Designing an antibody Fv against a bacterial translation elongation factor-like protein

Target, a translation elongation factor-like protein from bacteria: MKGVRIGEVTNFFGKINVAVVKLTKELKVGDSVHFLGRNTDFQQNVTSMQVEHEAISVGKAGSEVAIKTTQRVRHGDSVYLLATEE

Starting VH and VL, each numbered sequentially: VH: QVQLVQSGAEVKKPGASVKVSCKAFGYTFTSHWMHWVRQAPGQGLEWVGWIFPKDGYARYAQKFQGRVTMTRDTSISTAYMELSRLRSDDTAVYYCARGTRLSPDNLDSWGQGTMVTVSS VL: DIQMTQSPSSVSASVGDRVTIACQASQYISNNLNWYQQRPGKAPQLLIYKASSLQSGVPSRFSGSGSGTDFTLTINSLQPEDFATYYCQQSFIALATFGGGTKLEIK

Modelled complex:
């Protein structure tokens, strides 16, 4: 209820703390997300995103985006967009 | 060499609008966030917002929501900040500042500042 | 919203002194803290990022430390050009928030 599922982690690069997320809905720099899986449960603000090593401000549905994470995530973890409007 | 060159000082009356420009040199304008930060006389730094020039998406501090608009013209590598319904407490130096490509909130290059004075 | 509190608001010191400046975040920000130097009449310049990493060209007498909510900037062997105002800024969320500043004055 608190968030809309917007994607799934498809890869994680632990040396640089970057997750690759396949998006099913739009995500923007400045949005807050919840990474959730069997061994993963934390929230963060999205402070940067990339596609093909190029910075982007808006990740479109259907794309894979690279997101800097504050903690480790795992393949298959869900990504929820946190709705704090109103 | 990275350089941000801002438009000249402005004197405005309350209720007017001001549009400040920031021309970028020495880097790929569309690959870096551009921030606007203001400083009232004798006061600290206050973040106004940022724009990502590639797509024009912008985010503003809540205090300025509804009064500020950030735009850009990628053909001349120039960012703009427009502030409307000016009040005397909008008197400040307005800086543009570039974010680094990988860490958009690390402001590694700053313009010289534009003084905006709002007085009756 | 993350609020940043700096202390002291001003400090007087002599050339050669060691000075520390504190910055406190209203919530956990890990090491996502930057420091800026602003000399009188000039634009700010990035000094330190990620709490402790020196920006290119910054002298080694500057150092930063801290994590979580409490951070310090240290200047060893103060030089005349270091008399300026120093600002911290969080980079944990994409809504940059600055501290109120610490003015370093010559004694």
């Amino acid at each position: 209820m608190k968030g809309v599922r917007i994607g799934e982690v498809t890869n994680f690069f632990g040396k640089i703390n970057v997750a690759v997320v396949k998006l099913t809905k739009e995500l923007k720099v400045g949005d807050s997300v919840h990474f959730l899986g069997r061994n993963t449960d934390f929230q963060q603000n999205v402070t940067s995103m990339q596609v093909e090593h190029e910075a982007i401000s808006v990740g479109k549905a259907g794309s894979e985006v690279a997101i800097k994470t504050t903690q480790r995530v795992r393949h298959g973890d869900s990504v929820y967009l946190l709705a704090t409007e109103e | 060499q990275v350089q941000l060159v801002q438009s000249g000082a402005e004197v405005k009356k309350p209720g007017a609008s001001v549009k400040v420009s920031c021309k970028a040199f020495g880097y790929t304008f569309t690959s870096h966030w551009m921030h606007w930060v203001r400083q009232a006389p004798g006061q600290g730094l206050e973040w106004v917002g940022w724009i990502f020039p590639k797509d024009g998406y912008a985010r503003y501090a809540q205090k300025f929501q509804g009064r500020v608009t950030m735009t850009r013209d990628t053909s001349i590598s120039t960012a703009y900040m427009e502030l409307s319904r000016l009040r005397s407490d909008d008197t400040a130096v307005y800086y543009c500042a570039r974010g680094t490509r990988l860490s958009p909130d690390n402001l590694d290059s700053w313009g010289q500042g534009t003084m905006v004075t709002v007085s009756s | 919203d993350i609020q940043m509190t700096q202390s002291p608001s001003s400090v007087s010191a002599s050339v050669g002194d060691r000075v520390t400046i504190a910055c406190q975040a209203s919530q956990y920000i890990s090491n996502n803290l930057n420091w800026y130097q602003q000399r009188p009449g000039k634009a700010p310049q990035l000094l330190i990022y990620k709490a402790s990493s020196l920006q290119s060209g910054v002298p080694s007498r500057f150092s930063g430390s801290g994590s979580g909510t409490d951070f310090t900037l240290t200047i060893n062997s103060l030089q005349p050009e270091d008399f300026a105002t120093y600002y911290c800024q969080q980079s944990f969320i994409a809504l940059a928030t600055f501290g109120g500043g610490t003015k370093l004055e010559i004694k």

Every structure and outcome here is a computed prediction, and none is a measurement.

Q: Step 1 changes VH arginine 101 to glutamine and VH leucine 102 to valine. Is predicted binding weaker or stronger than for the reference, the best design so far, which is initially the starting Fv?

A: Neither, so the reference stays. In CDR-H3, Arg101 only brushes target His53, and Leu102 grazes target Ser48 and Gln50. Gln101 has no lasting contact and Val102 still grazes Ser48, so there is probably little to lose.

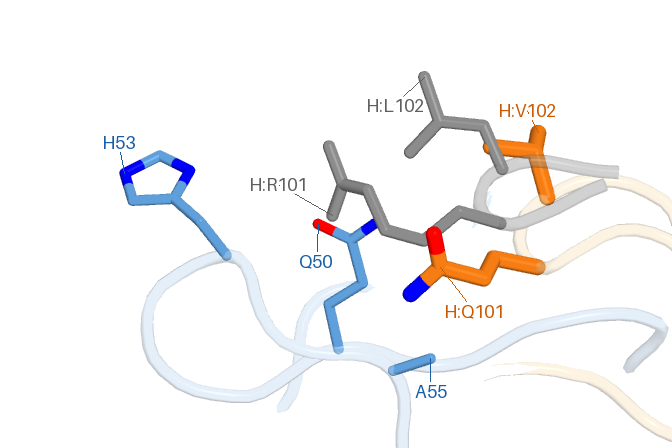
VH leucine 102 to valine and arginine 101 to glutamine, with old side chains gray, new ones orange, and target Gln50, His53 and Ala55 blue. In every panel, a dashed line is a polar contact in that particular model; the discussion ignores those that don't recur across predictions.

Q: Step 2 changes VH tryptophan 33 to threonine and VH phenylalanine 52 to leucine. True or false: variant and reference are predicted to bind about equally?

A: False; predicted binding is far worse. Trp33 in CDR-H1 and Phe52 in CDR-H2 both rest on target Ala55, Ile56 and Ser57, and Trp33 also reaches target Val29. The variant cannot be placed reliably, perhaps because its smaller side chains cover too little of this largely nonpolar patch.

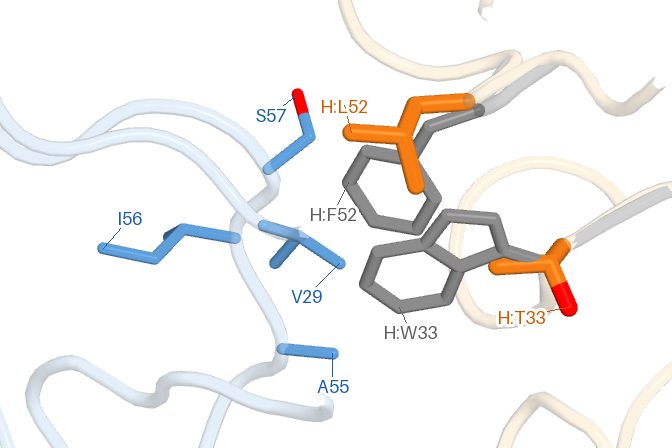
VH phenylalanine 52 to leucine and tryptophan 33 to threonine, overlaid on the reference pose, with target Val29, Ala55, Ile56 and Ser57.

Q: Which way does predicted affinity move in step 3, with VH tryptophan 50 to tyrosine, aspartate 55 to methionine and proline 104 to asparagine?

A: Sharply downward. In the reference CDR-H2, Trp50 lies against target Val29 and Asp55 hydrogen-bonds to target Ser57, while Pro104 in CDR-H3 skims target Thr47 and Ser48. A smaller ring and a missing carboxylate could both matter, but the variant has no dependable pose to check.

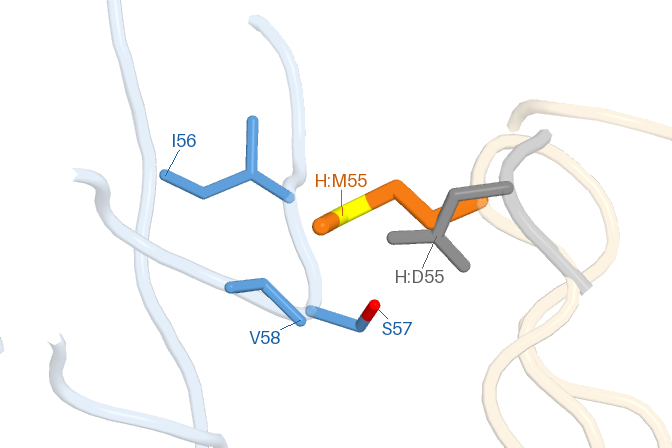
VH aspartate 55 to methionine, overlaid on the reference pose, with target Ile56, Ser57 and Val58.

Q: If step 4 changes VH aspartate 55 to methionine, tyrosine 57 to glutamine and proline 104 to phenylalanine, do we lose predicted affinity?

A: Yes, it falls steeply, and the binding position becomes uncertain. Tyr57 in CDR-H2 covers target Lys28, Ser57 and Val58, which flexible, polar glutamine may do poorly. VH Asp55 and Pro104 are again replaced too, so the blame cannot be assigned.

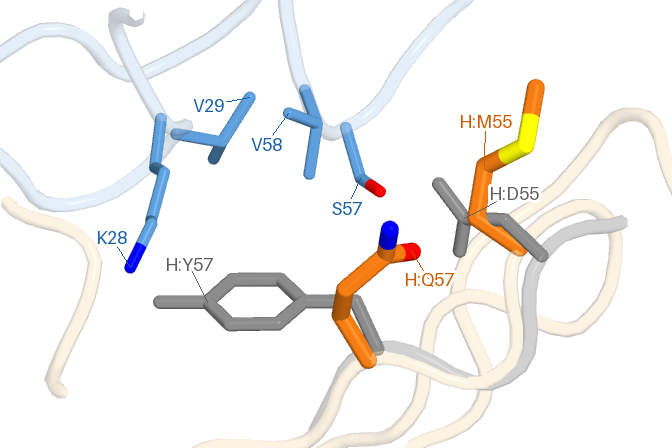
VH tyrosine 57 to glutamine and aspartate 55 to methionine, overlaid on the reference pose, with target Lys28, Val29, Ser57 and Val58.

Q: Determine whether predicted binding rises in step 5, after VH tryptophan 33 to phenylalanine, aspartate 55 to isoleucine and arginine 101 to proline, plus VL isoleucine 93 to threonine.

A: No, it falls a long way, with no trustworthy pose. The ring at VH 33 shrinks, VH Ile55 has no side-chain group to hydrogen-bond with target Ser57, and VL Ile93, the CDR-L3 residue against target Asn45, is replaced. The contacts cannot single out a cause.

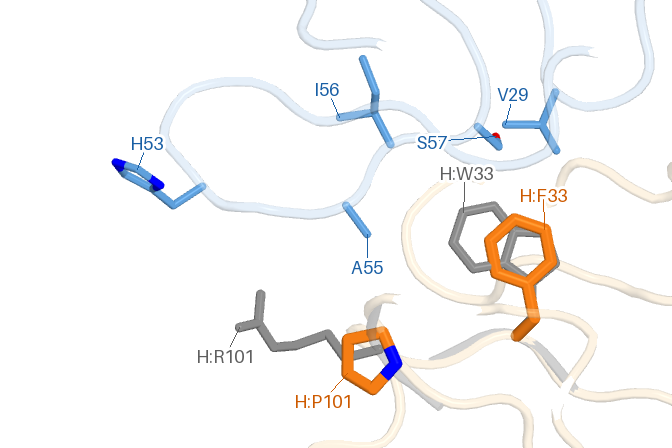
VH tryptophan 33 to phenylalanine and arginine 101 to proline, overlaid on the reference pose, with target Val29, His53, Ala55, Ile56 and Ser57.

Q: Weaker or stronger in prediction: the step 6 binder, with VH tryptophan 33 to tyrosine and phenylalanine 52 to leucine?

A: Neither, and the reference stands. Tyr33 trades tryptophan's packing for a hydrogen bond to the target Ile56 backbone. Leu52 keeps phenylalanine's partners, and VH Asp55 gains a bond to the target Ser57 backbone. Since step 2 also has Leu52, its loss points to Thr33.

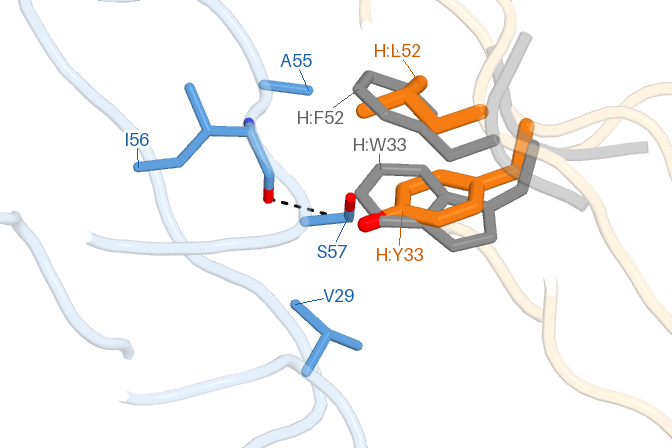
VH tryptophan 33 to tyrosine and phenylalanine 52 to leucine, with target Val29, Ala55, Ile56 and Ser57.

Q: Step 7 changes VH tryptophan 33 to tyrosine, phenylalanine 52 to histidine and tyrosine 57 to leucine. True or false: predicted binding stays about equal?

A: False; it is far worse, and no convincing complex emerges. Tyr33 is tolerated in step 6, so suspicion falls on the others. Histidine may be too polar beside target Ala55 and Ile56, and leucine may not span the tyrosine's footprint from target Lys28 to Val58.

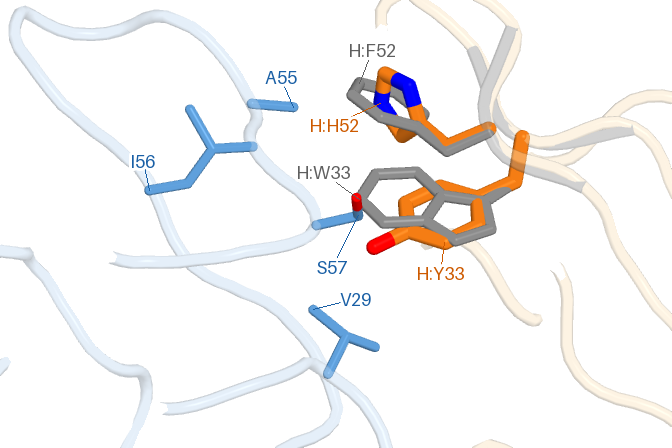
VH tryptophan 33 to tyrosine and phenylalanine 52 to histidine, overlaid on the reference pose, with target Val29, Ala55, Ile56 and Ser57.

Q: In which direction does computed affinity move in step 8, with VH tryptophan 33 to tyrosine, VH arginine 101 to proline and VL isoleucine 93 to serine?

A: Upward, and all three changes enter the reference. Tyr33 both packs against target Val29 and Ser57 and hydrogen-bonds to the Ile56 backbone, a double role suited to a ring bearing a hydroxyl. Pro101 grazes target Ala55 and may stiffen CDR-H3. Ser93 keeps the contact with target Asn45, and VL Phe92 now meets target Thr70. The credit belongs to the set.

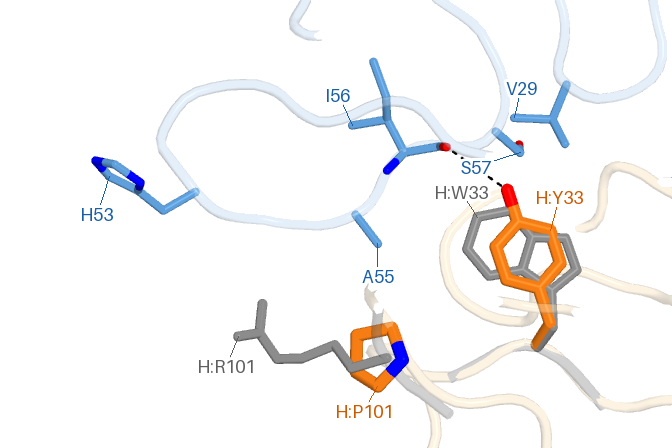
VH tryptophan 33 to tyrosine and arginine 101 to proline, with target Val29, His53, Ala55, Ile56 and Ser57.

Q: If step 9 changes VH aspartate 55 to asparagine and proline 104 to methionine, do we lose predicted affinity?

A: Yes, a great deal, along with any reliable pose. In the reference, Pro104 sits against target Thr47 and Ser48, and Asp55 bonds to target Ser57. Methionine lacks proline's rigidity, and asparagine lacks aspartate's charge, though it can still hydrogen-bond. Either difference might be responsible.

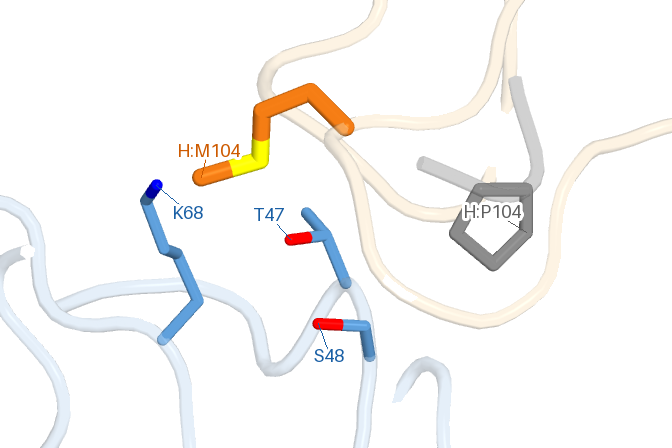
VH proline 104 to methionine, overlaid on the reference pose, with target Thr47, Ser48 and Lys68.

Q: Determine whether modelled binding rises in step 10, after VH tyrosine 57 to phenylalanine and VL phenylalanine 92 to tyrosine.

A: Yes, it rises, and both changes are carried forward. Phe57 still covers target Lys28, Ser57 and Val58, so that packing seems to need no hydroxyl. Tyr92 in CDR-L3 stays on target Thr70, while VH Tyr33 loses its contact with target Ser57. These contacts leave the gain unexplained.

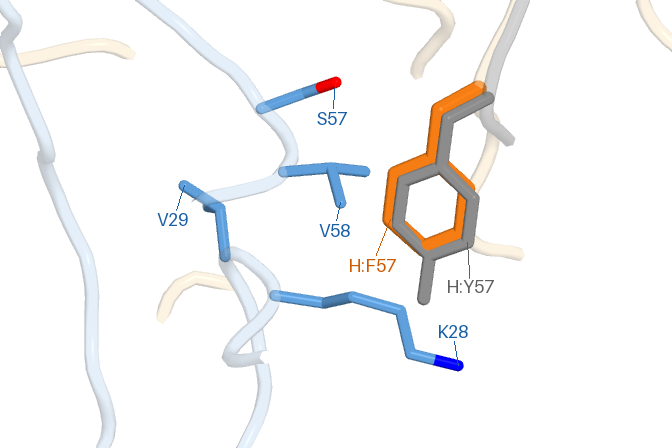
VH tyrosine 57 to phenylalanine, with target Lys28, Val29, Ser57 and Val58.

Q: Step 11 changes VH serine 31 to arginine, VH phenylalanine 57 to tyrosine, VL tyrosine 92 to arginine and VL alanine 94 to valine. Is predicted binding weaker or stronger?

A: Much weaker, with the placement unresolved. Tyr57 serves in earlier references, so it hardly explains so large a drop. Arg92 removes the ring on target Thr70. Added bulk may also crowd the spots where Ser31 in CDR-H1 brushes target Ala55 and the Ala94 backbone hydrogen-bonds to target Asn45.

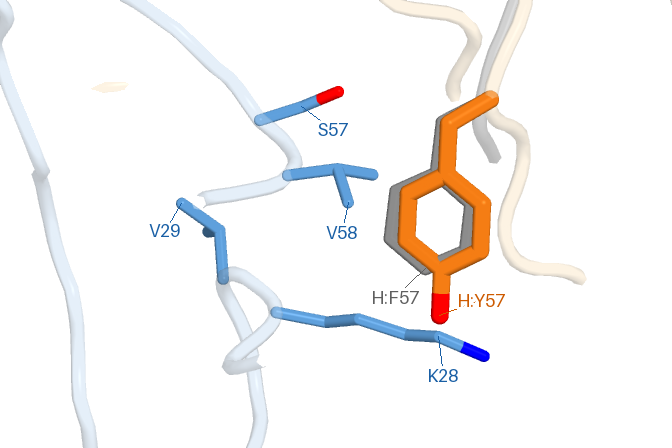
VH phenylalanine 57 to tyrosine, with target Lys28, Val29, Ser57 and Val58.

Q: Step 12 changes VH tyrosine 33 to lysine, VH arginine 59 to leucine and VL tyrosine 92 to valine. True or false: variant and reference are expected to bind about equally?

A: False; the variant is predicted to bind far worse and has no credible pose. Arg59 in CDR-H2 hydrogen-bonds to the target Val29 backbone, lies against Gly30 and forms a salt bridge with Asp31. Leucine can supply neither polar interaction, and the loss of both tyrosine rings may add to the damage.

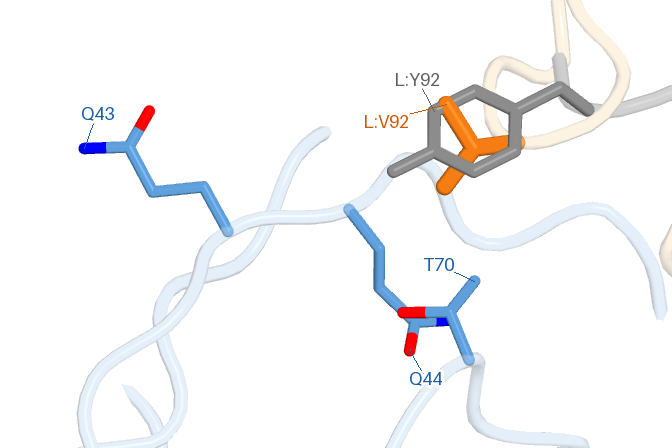
VL tyrosine 92 to valine, with target Gln43, Gln44 and Thr70.

Q: Where does predicted affinity go in step 13, with VH tryptophan 50 to isoleucine and VL tyrosine 92 to histidine?

A: Far downward. The large rings against target Val29 and Thr70 both give way to smaller side chains. Poorer packing is a plausible cause, though the variant's pose is too uncertain to show it.

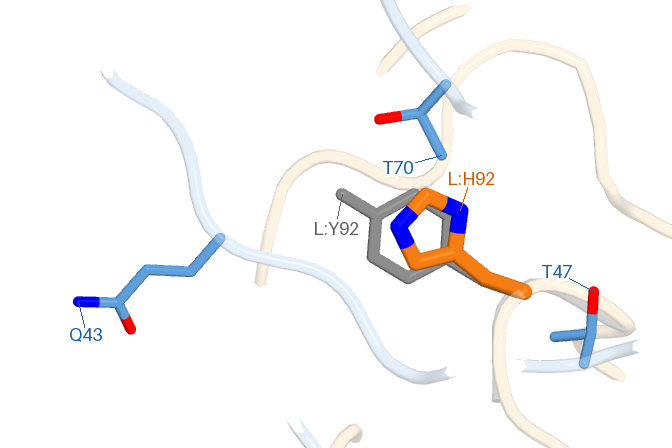
VL tyrosine 92 to histidine, with target Gln43, Thr47 and Thr70.

Q: If step 14 changes VH serine 103 to glutamate, aspartate 105 to methionine and asparagine 106 to isoleucine, plus VL serine 53 to threonine, do we lose predicted affinity?

A: No, we gain a great deal, and this variant becomes the reference. In CDR-H3, Ser103 only skims target Lys68, whereas the longer, negative Glu103 forms a salt bridge with it. Met105 packs against target Thr47, where Asp105 has no stable partner. The VH Pro101 backbone gains a hydrogen bond to target Gln50, and VH Tyr33 regains target Ser57. VH 106 and VL 53 in CDR-L2 make no lasting contact before or after. Glu103 and Met105 are thus the likeliest contributors, though neither is tested alone.

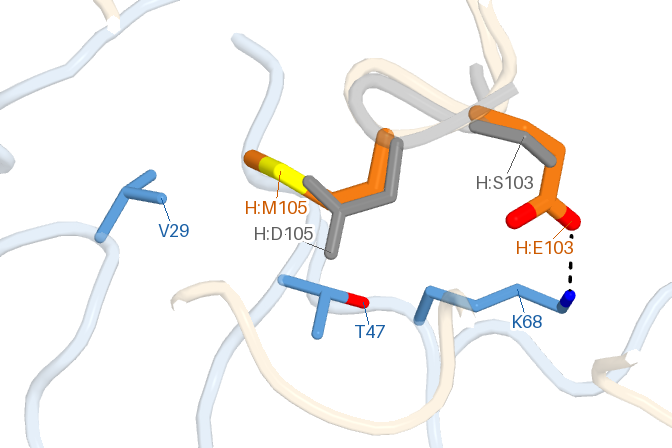
VH serine 103 to glutamate and aspartate 105 to methionine, with target Val29, Thr47 and Lys68.

Q: Determine whether predicted binding rises in step 15, after VH phenylalanine 57 to leucine and methionine 105 to threonine.

A: No, it falls. Leu57 keeps target Lys28 and Ser57 but misses Val58, and Thr105 lets go of target Thr47. The bond from VH Pro101 to target Gln50 also disappears. Both replacements appear to lack reach.

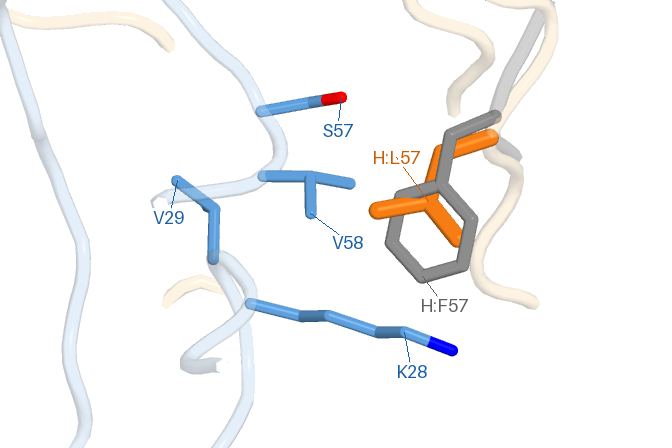
VH phenylalanine 57 to leucine, with target Lys28, Val29, Ser57 and Val58.

Q: Weaker or stronger in prediction: the step 16 binder, with VH tyrosine 33 to valine and VL serine 91 to glutamine?

A: Much weaker. Short Val33 loses the packing against target Val29 and Ser57 and the hydrogen bond to Ile56, and VH Pro101 loses its bond to target Gln50. VL 91 in CDR-L3 just grazes target Thr47 either way, making Val33 the probable cause.

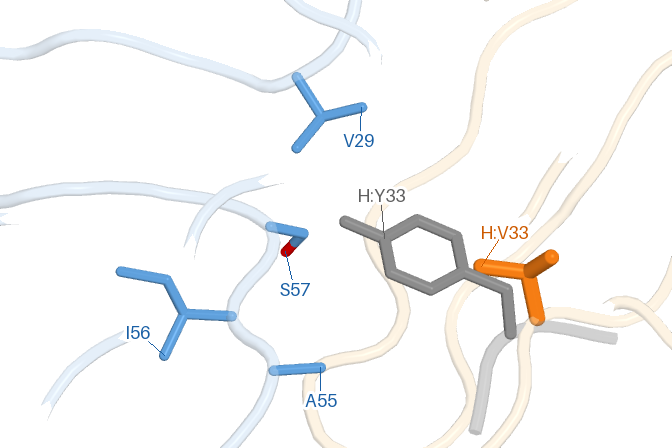
VH tyrosine 33 to valine, with target Val29, Ala55, Ile56 and Ser57.

Q: Step 17 changes VH tyrosine 33 to tryptophan, VL tyrosine 92 to phenylalanine and VL serine 93 to isoleucine. True or false: variant and reference are predicted to bind about equally?

A: True, so the reference is unchanged. Trp33 covers target Val29, Ile56 and Ser57 without tyrosine's hydrogen bond, Phe92 keeps target Thr70, and Ile93 meets target Asn45 more fully. VH Leu102 gains packing against target Gln50, while VH Pro101 loses its bond there and VH Pro104 leaves target Ser48. Gains and losses seem to cancel.

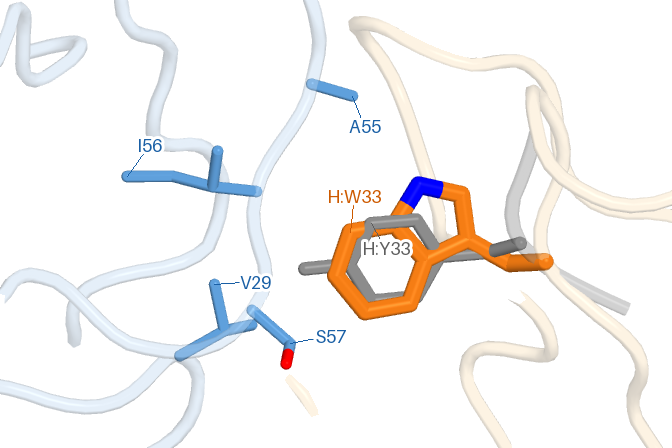
VH tyrosine 33 to tryptophan, with target Val29, Ala55, Ile56 and Ser57.

Q: Which way does computed affinity move in step 18, with VH phenylalanine 57 to isoleucine, arginine 59 to lysine and glutamate 103 to glutamine?

A: Steeply downward, leaving no dependable pose. Ile57 lacks the ring that reaches target Val58, and neutral Gln103 cannot form a salt bridge with target Lys68. Lys59 stays positive but may not engage target Val29 and Asp31 together as arginine's forked tip does. Any of these could contribute.

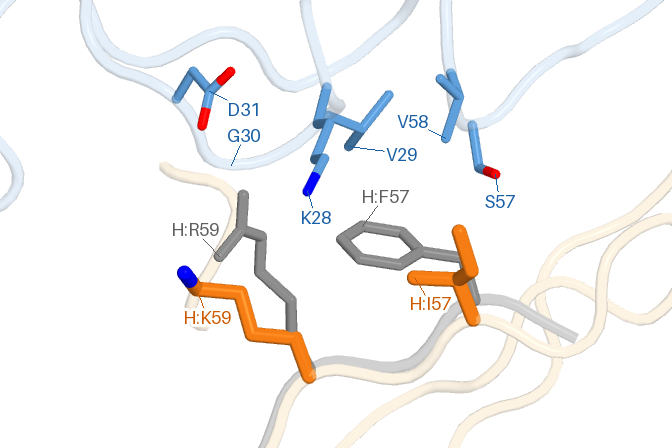
VH phenylalanine 57 to isoleucine and arginine 59 to lysine, overlaid on the reference pose, with target Lys28, Val29, Gly30, Asp31, Ser57 and Val58.

The best design overall comes from step 14. It has a confidently modelled interface and is predicted to bind far better than the start. It carries VH Tyr33, Phe57, Pro101, Glu103, Met105 and Ile106, with VL Thr53, Tyr92 and Ser93.

Final VH and VL: VH: QVQLVQSGAEVKKPGASVKVSCKAFGYTFTSHYMHWVRQAPGQGLEWVGWIFPKDGFARYAQKFQGRVTMTRDTSISTAYMELSRLRSDDTAVYYCARGTPLEPMILDSWGQGTMVTVSS VL: DIQMTQSPSSVSASVGDRVTIACQASQYISNNLNWYQQRPGKAPQLLIYKASTLQSGVPSRFSGSGSGTDFTLTINSLQPEDFATYYCQQSYSALATFGGGTKLEIK

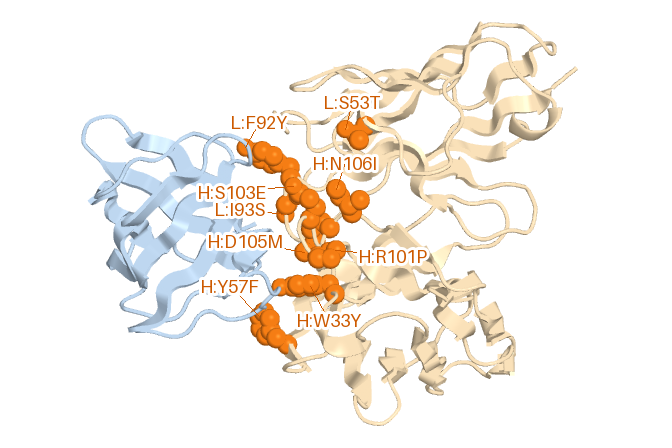
The whole final complex, with the target pale blue, the binder pale orange and side chains that differ from the start as orange spheres.

The predictions favor broad side chains over target Val29 and the loop from Ala55 to Val58: tyrosine or tryptophan at VH 33, tryptophan at VH 50, phenylalanine or leucine at VH 52, and a ring at VH 57, phenylalanine in the best design. Around these they favor polar partners, with VH Asp55 bonding to target Ser57 and salt bridges joining VH Arg59, Lys54 and Glu103 to target Asp31, Glu54 and Lys68, respectively.

Along target Asn45 to Gln50, the favored design packs nonpolar VH Pro104 and Met105 against Thr47 and makes hydrogen bonds through the backbones of VH Pro101, VH Leu102 and VL Ala94. Tyrosine or phenylalanine at VL 92 covers target Thr70, while VL 93 accepts serine or isoleucine.

The predictions argue against small side chains at VH 33, giving up the large rings at VH 50, VH 57 or VL 92, shortening VH Met105, and replacing VH Asp55, Arg59, Glu103 or Pro104. Most of these warnings rest on changes made together, so they are firmer for the combinations than for any single residue.